# Minibinder mutations against a DUF1934 protein

The target is a DUF1934 domain-containing protein from Oscillospiraceae; the sequence shown may be one domain of it. Its site consists largely of β-strands, with adjoining loops and a short helical stretch.

Target sequence: MEKQVFINIEGSHSGPEDSYSSQTNTQGVLRLLENGYELSYEEPDDELKGCVTTLLIEDGGLVTMTRDGAYTTQMVMERGQRHVCHYATPFGDMLLGIFAKKVESSVTEDGGELLLHYTIDVNADLASSNELKITVSGQ

Starting 72-residue minibinder: MKYRVRVIPLRDENGNKVEEPKEIREVTLDELFKILASYIAAAMLLGRSIKVENDGKGVTYRDTPSEITIEQ

Computed backbone of the complex, before any changes:
């Protein structure tokens, strides 16, 4: 079963020298799975048409974000655990440590909220602290 | 090896174009990766696109609010 949904994405980012916050509204697809939910949406930038972000929200509290672009990028977020994300650049591959302080979901087939608090490090050196709130609502 | 990094905000919080670069820094590869990791992760999770251009002299990472240019 899958539904078209409205998606509000509120985020904040703190680095050593700057911070940003942002809000984005878009539309996507919410799909019920055997052990969780899948939320997918296209990037709003016209120059990157066909770029799709997918969030796999598992019942056990694991959230996997996959983004299809020039390379497929996968970030795994699990409360209290550090996972490695591989990111290719023209200067070599970066190995990013993703540590989630908070992974909380109330998402059901009727919508809900996903709240993520996580840090990103490069070789154990903290690069950023991030908060993401994704709100899913029916049409 | 050292990389020259320039950050240019393309638009301010009100959407107005900002053309003056903020800083040119010489950084090591490790330092460059921290800068990129922060920039890329924020853009990815905030639903923003990143365009990467390589013109043979440098690499530019661009999204709506800013641009990072990297030269060797």
């Amino acid at each position: 079963m899958e539904k078209q949904v409205f998606i509000n994405i509120e985020g904040s980012h703190s680095g050593p020298e700057d911070s940003y916050s942002s809000q984005t509204n878009t539309q996507g697809v919410l799909r019920l799975l055997e052990n969780g939910y899948e939320l997918s949406y296209e990037e709003p930038d016209d120059e990157l048409k066909g770029c799709v972000t997918t969030l796999l929200i598992e019942d056990g509290g694991l959230v996997t974000m996959t983004r299809d672009g020039a390379y497929t990028t996968q970030m795994v977020m699990e409360r209290g655990q550090r996972h490695v994300c591989h990111y290719a650049t023209p200067f070599g591959d970066m190995l990013l440590g993703i540590f989630a302080k908070k992974v909380e979901s109330s998402v059901t087939e009727d919508g809900g909220e996903l709240l993520l608090h996580y840090t990103i490090d490069v070789n154990a050196d903290l690069a950023s602290s991030n908060e993401l709130k994704i709100t899913v609502s029916g049409q | 090896m050292k990389y020259r990094v320039r950050v240019i905000p393309l638009r301010d919080e009100n959407g107005n174009k900002v053309e003056e670069p903020k800083e040119i820094r010489e950084v090591t590869l490790d330092e460059l990766f921290k800068i990129l990791a922060s920039y890329i992760a924020a853009a990815m999770l905030l639903g923003r696109s990143i365009k990467v251009e390589n013109d043979g002299k440098g690499v530019t990472y661009r999204d709506t609010p800013s641009e990072i240019t990297i030269e060797q």

All structures and binding effects here are computed, not measured. Each mutant is compared with its parent, the best design so far. Mutations come in groups, so explanations for any one are inferences.

## L32I/F33M/R48V

For the L32I/F33M/R48V mutant, predicted affinity declines. In the parent, binder Leu32 and Phe33 rest against target Phe91, with Phe33 also covering Gly92 through Met94, and the backbone of binder Arg48 hydrogen-bonds to target Arg67. The mutant cannot be placed reliably, so its contacts are unknown. Losing the aromatic ring may contribute. The starting design stays.

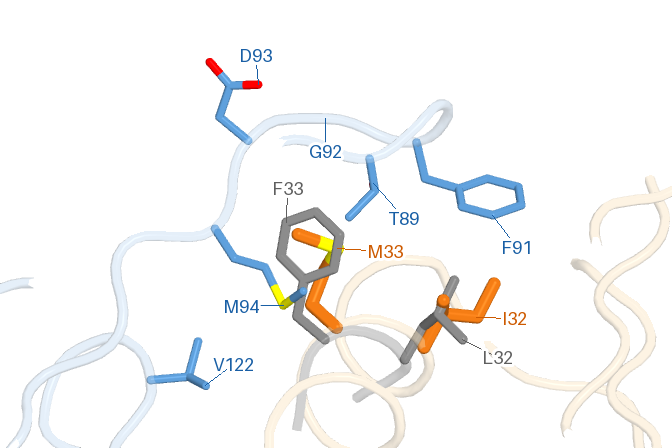
F33M and L32I near target Phe91 and Met94, with old side chains gray, new ones orange and target residues blue. The close-ups each come from a single predicted structure, whose polar contacts are dashed; the description keeps to bonds found in a majority of the models.

## L32D/I40Y/S49R

Predicted binding with L32D/I40Y/S49R worsens. The parent's Leu32 meets target Phe91, its Ile40 meets Tyr87, and its Ser49 meets Asp45 and Leu48. No dependable complex emerges for the mutant, though a charged aspartate would plausibly suit the Phe91 ring poorly. The parent is kept.

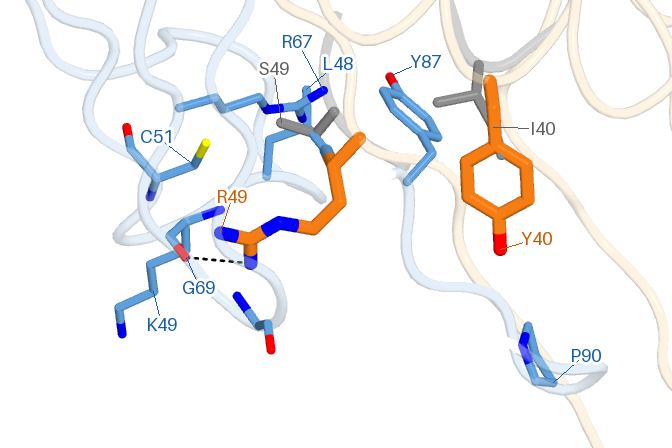
S49R and I40Y with target Leu48, Cys51, Ala70 and Tyr87.

## L29P/K51S

Relative to the parent, L29P/K51S is predicted to bind worse. Binder Leu29 only grazes target Phe91, but proline could disturb the binder's helix, and serine cannot replace the salt bridge from binder Lys51 to target Glu47. The mutant's position is too uncertain to check either idea, and both mutations are dropped.

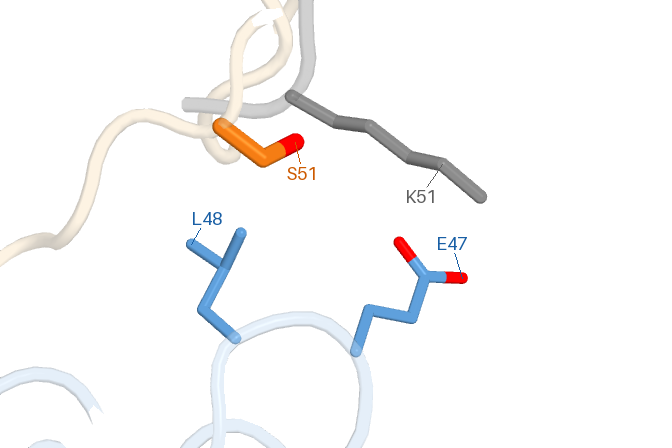
K51S beside target Glu47 and Leu48.

## L32M/A42K/S49E

After L32M/A42K/S49E, computed affinity for the target is higher. Binder Met32 preserves the contact with target Phe91. Binder Lys42 touches target His13, as alanine does, but also reaches Tyr20 and forms a salt bridge with Asp18. Binder Glu49 trades target Asp45 and Leu48 for Cys51, Gly69 and Ala70, hydrogen-bonding to the Ala70 backbone.

Binder Leu45 also shifts from target Met65, Met75 and Tyr118 toward Gly11 through His13. The longer polar side chains may help by reaching new partners. This mutant becomes the parent.

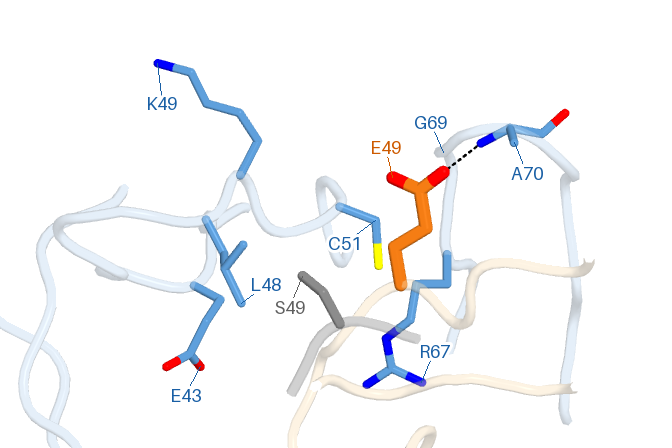
S49E among target Leu48, Cys51, Gly69 and Ala70.

## P9R/I35Y/M44F

In a word, the prediction for P9R/I35Y/M44F is better. Where binder Ile35 just brushes target Glu17, tyrosine lies against Pro16 and Glu17 and hydrogen-bonds to the latter. Binder Met44 touches target Met75 and makes a backbone hydrogen bond to Arg67; phenylalanine spreads across Met65, Arg67, Thr73 and Met75. Binder position 9 has no persistent contact before or after, so the broad rings are the likelier contributors. All three mutations carry forward.

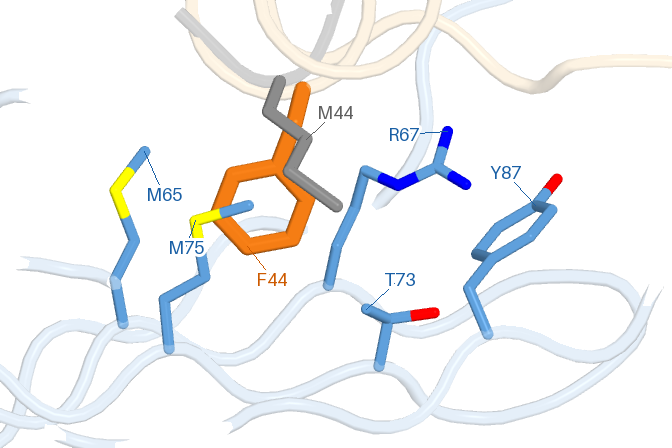
M44F against target Met65, Arg67, Thr73 and Met75.

## Y35F/F44V

The modeled complex suggests that Y35F/F44V greatly loosens binding. Binder Phe35 stays against target Glu17 but loses the hydrogen bond and the Pro16 contact. Binder Val44 keeps target Arg67 and Met75, adding a backbone hydrogen bond to Arg67, but seems too short for Met65 and Thr73. The parent stands.

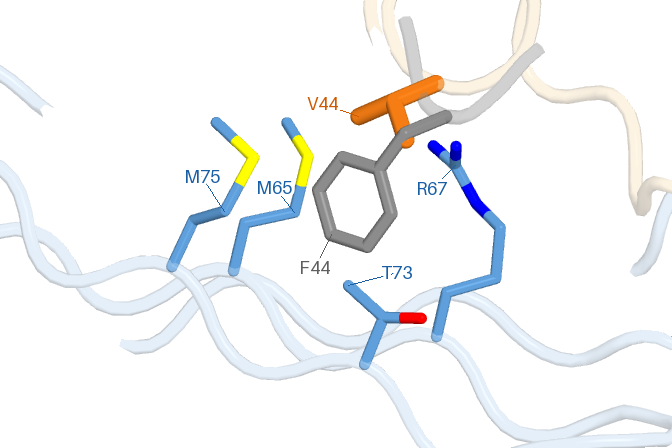
F44V with target Met65, Arg67, Thr73 and Met75.

## E23R/L46T/Y61I

For the E23R/L46T/Y61I mutant, predicted affinity declines sharply. Binder Arg23 removes a like charge near target Glu17 without finding a partner. Binder Thr46 retains leucine's contact with target Tyr20 and adds a backbone hydrogen bond to Thr24, while binder Ile61 gives up faint contacts with target Tyr87, Thr89 and Pro90. Binder Tyr35 also leaves target Pro16. These mixed changes do not readily explain so large a drop. Nothing carries forward.

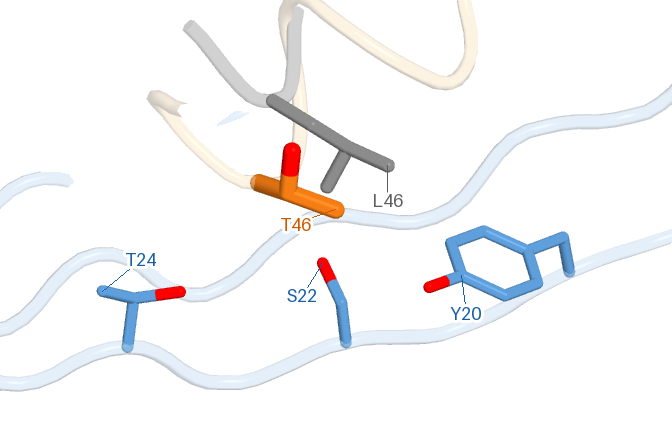
L46T near target Tyr20, Ser22 and Thr24.

## L45M/T64A

Modeled binding with L45M/T64A improves. Binder Met45 keeps leucine's contacts with target Gly11, Ser12 and Leu132, adding His13 and a backbone hydrogen bond to Arg67. Its flexible chain may follow this strand surface more closely. Binder Ala64 touches target Leu48, as threonine does.

Elsewhere, binder Val7, Arg9 and Arg11 gain contacts with target Glu17, Ser19 and Leu48 respectively, although binder Tyr35 loses its hydrogen bond. This is the new parent.

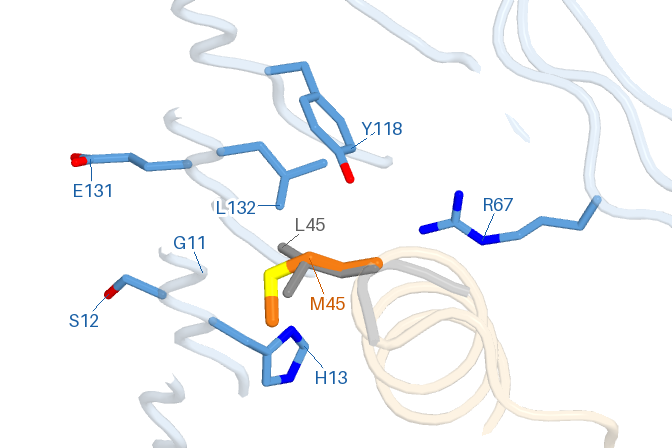
L45M among target Gly11, Ser12, His13, Arg67 and Leu132.

## I40M/P65N

Relative to the parent, I40M/P65N is expected to bind better. Binder Met40 keeps isoleucine's contact with target Tyr87 and extends to Met94. Binder Pro65 hardly reaches target Tyr20, whereas asparagine hydrogen-bonds to it, as the backbone of binder Arg11 now does. The added nonpolar contact, the hydrogen bonds or both may outweigh losses elsewhere, including binder Phe44's contact with target Thr73. Both mutations are kept.

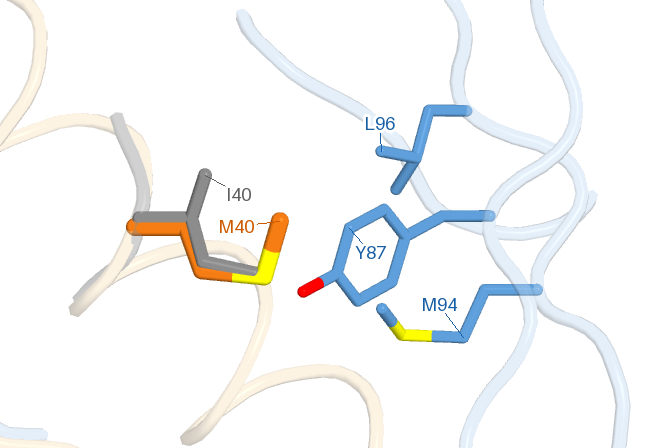
I40M beside target Tyr87, Met94 and Leu96.

## K17A/Y35H/A64V

After K17A/Y35H/A64V, predicted affinity is much lower. Binder Ala17 forfeits lysine's salt bridge with target Glu47, and binder Arg11 loses its own. Binder Val64 leaves target Leu48 and only skims Glu47. Binder His35 keeps tyrosine's contacts and adds a hydrogen bond to target Glu17, so the damage may lie mainly around Glu47 and Leu48. The parent is unchanged.

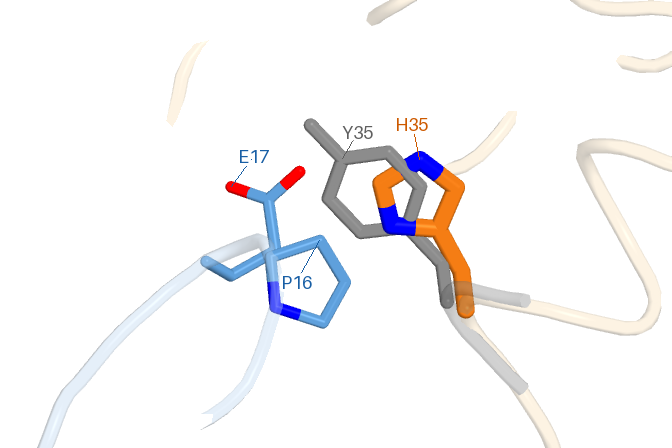
Y35H next to target Pro16 and Glu17.

## Y3E/Y35F/M40E

Summed up briefly, the prediction for Y3E/Y35F/M40E is far worse. The parent's Tyr3 sits against target Phe91, its Tyr35 against Pro16 and Glu17, and its Met40 against Tyr87 and Met94. The mutant has no trustworthy bound arrangement, but placing glutamates against nonpolar surfaces is a plausible cost. It is set aside.

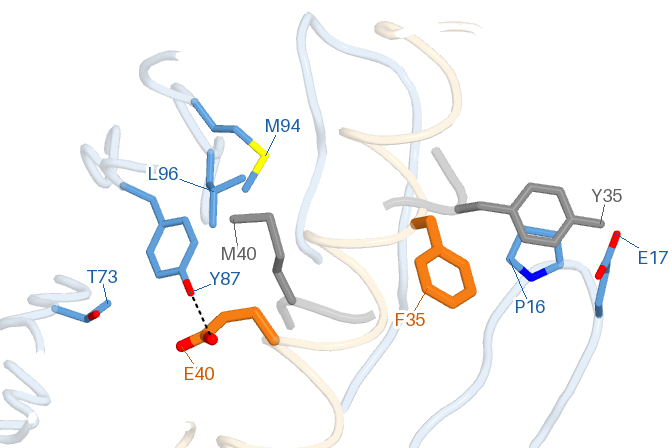
M40E and Y35F with target Tyr87, Met94, Pro16 and Glu17.

## K34E/L46Q

The modeled complex suggests that K34E/L46Q loosens binding considerably. Binder Lys34 lies along target Asp125 and Ala127 and forms a salt bridge with Asp125. Glutamate loses these contacts and puts a like charge there, probably turning attraction into repulsion. Binder Gln46 still touches target Tyr20, but binder Val7 and Arg9 lose contacts. Neither mutation is kept.

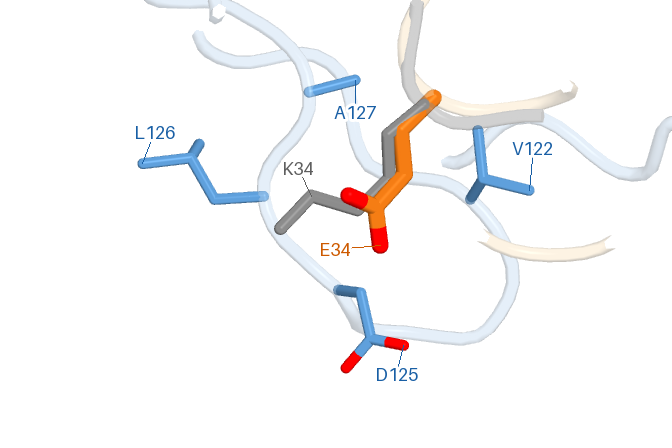
K34E near target Asp125 and Ala127.

## E13D/Y35F/L36P

For the E13D/Y35F/L36P mutant, computed affinity falls steeply. Binder Glu13 touches target Tyr20 and Ser21 and hydrogen-bonds to the Ser21 backbone; the shorter aspartate holds neither. Binder Pro36 nearly loses leucine's contact with target Met94 and could kink the helix. Binder Phe35 retains target Pro16 and Glu17, making it a less obvious cause. The parent remains.

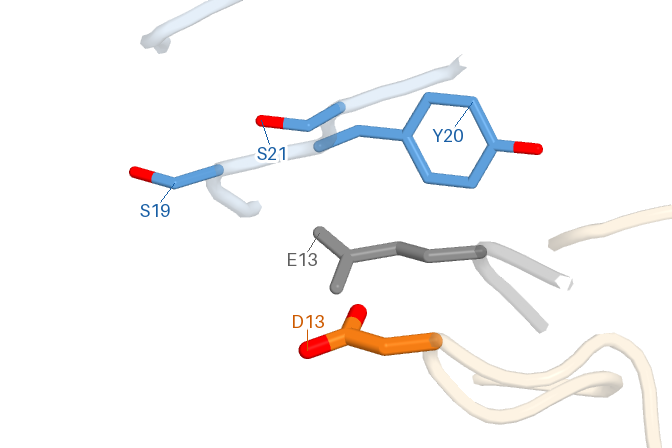
E13D beside target Ser19, Tyr20 and Ser21.

## Y35H/M45Y/I70F

Predicted binding with Y35H/M45Y/I70F worsens markedly. Binder Tyr45 keeps target Gly11 and Leu132 but loses Ser12, His13 and the bond to Arg67, perhaps because a rigid ring fits less well than methionine. Binder His35 exchanges target Pro16 for a hydrogen bond to Glu17, and binder Phe70 meets target Phe91 as isoleucine does. The mutant is discarded.

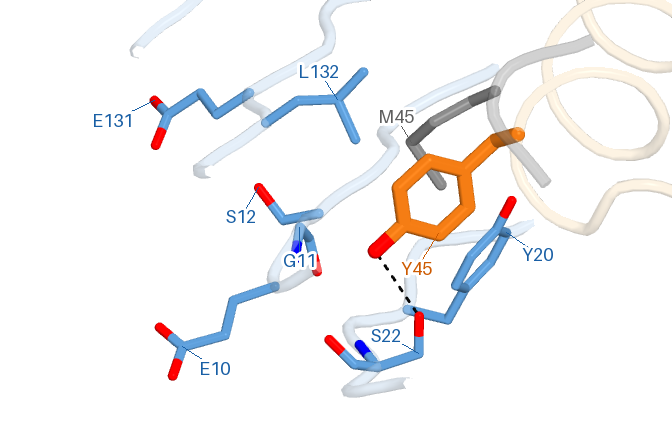
M45Y among target Gly11, Ser12 and Leu132.

## Y39N/L46Q

Relative to the parent, Y39N/L46Q is predicted to bind far worse. Binder Asn39 loses only a glancing contact with target Glu17, and binder Gln46 stays on target Tyr20 and even adds a hydrogen bond. These local contacts do not explain the result, although binder Val7 and Arg9 again lose contacts, hinting at an indirect effect. The parent is retained.

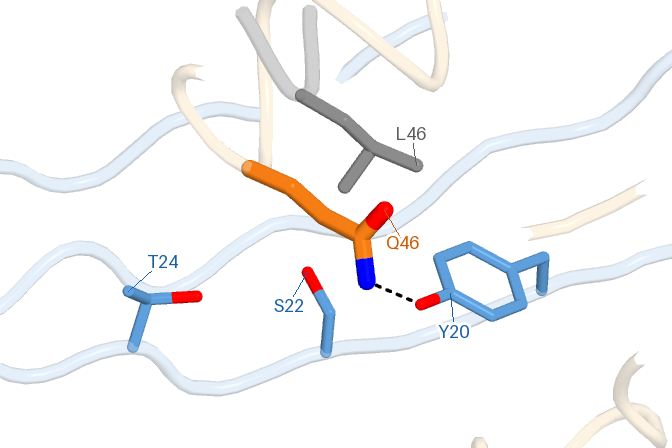
L46Q near target Tyr20, Ser22 and Thr24.

## R9G/A37F/N65F

After R9G/A37F/N65F, modeled affinity is far lower. Binder Gly9 loses arginine's salt bridge to target Asp18, hydrogen bond to Ser19 and contact with Tyr20. Binder Phe65 swaps a hydrogen bond to target Tyr20 for contact with Glu47. Binder Ala37 sits lightly against target Met94, Leu96, Ile120, Val122 and Ala127, whereas phenylalanine engages only Val122. The binder shifts, possibly because the ring lacks room. These mutations are dropped.

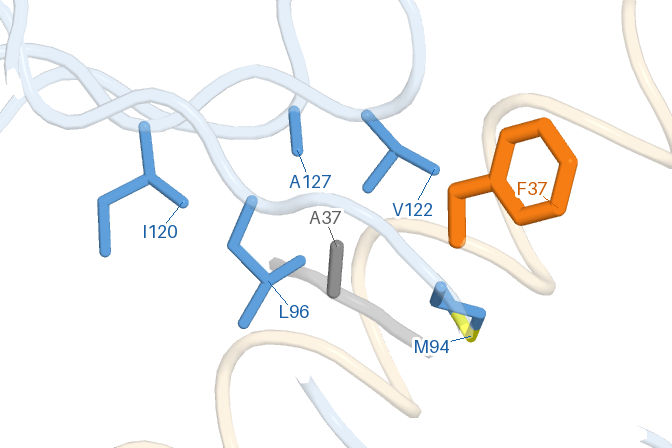
A37F with target Met94, Leu96, Ile120, Val122 and Ala127.

## The resulting design

The best design carries P9R/L32M/I35Y/I40M/A42K/M44F/L45M/S49E/T64A/P65N and is predicted to bind far better than the start.

Final sequence: MKYRVRVIRLRDENGNKVEEPKEIREVTLDEMFKYLASYMAKAFMLGREIKVENDGKGVTYRDANSEITIEQ

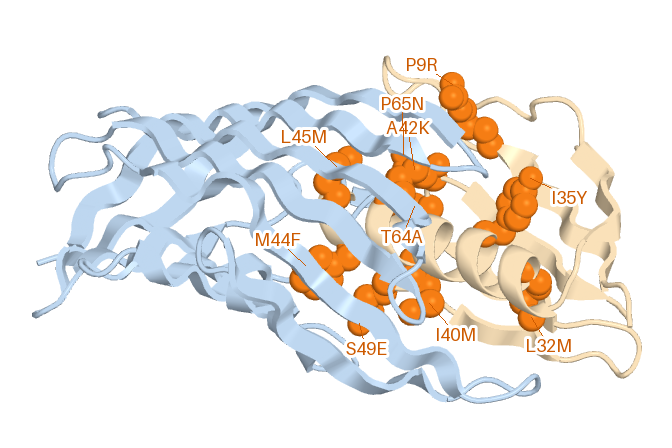
The whole final complex, with the target pale blue, the binder pale orange and side chains that differ from the start as orange spheres.

## What this target wants from a binder

The predictions favor a helix with a nonpolar face: binder Met32 and Phe33 at target Phe91, binder Leu36 and Met40 at target Met94, a broad ring at binder position 44 over target Met65 and Met75, and a flexible chain at 45 along target Gly11 through His13. Binder Tyr3, Val59 and Ile70 add cover for target Phe91. Every mutant replacing binder Tyr35 or Leu46 fares much worse, though no mutation is tested alone.

Around this face, they favor complementary charges and polar side chains with enough reach. Binder Arg9 and Lys42 pair with target Asp18, binder Arg11 and Lys17 with target Glu47, and binder Lys34 with target Asp125. Binder Glu13, Glu49 and Asn65 hydrogen-bond to target Ser21, Ala70 and Tyr20 respectively.

As far as grouped mutations can show, the predictions argue against acidic residues at binder positions 3, 32, 34 and 40, proline in the helix, bulky rings at 37 and 45, and shorter side chains at 9, 13, 17 and 44.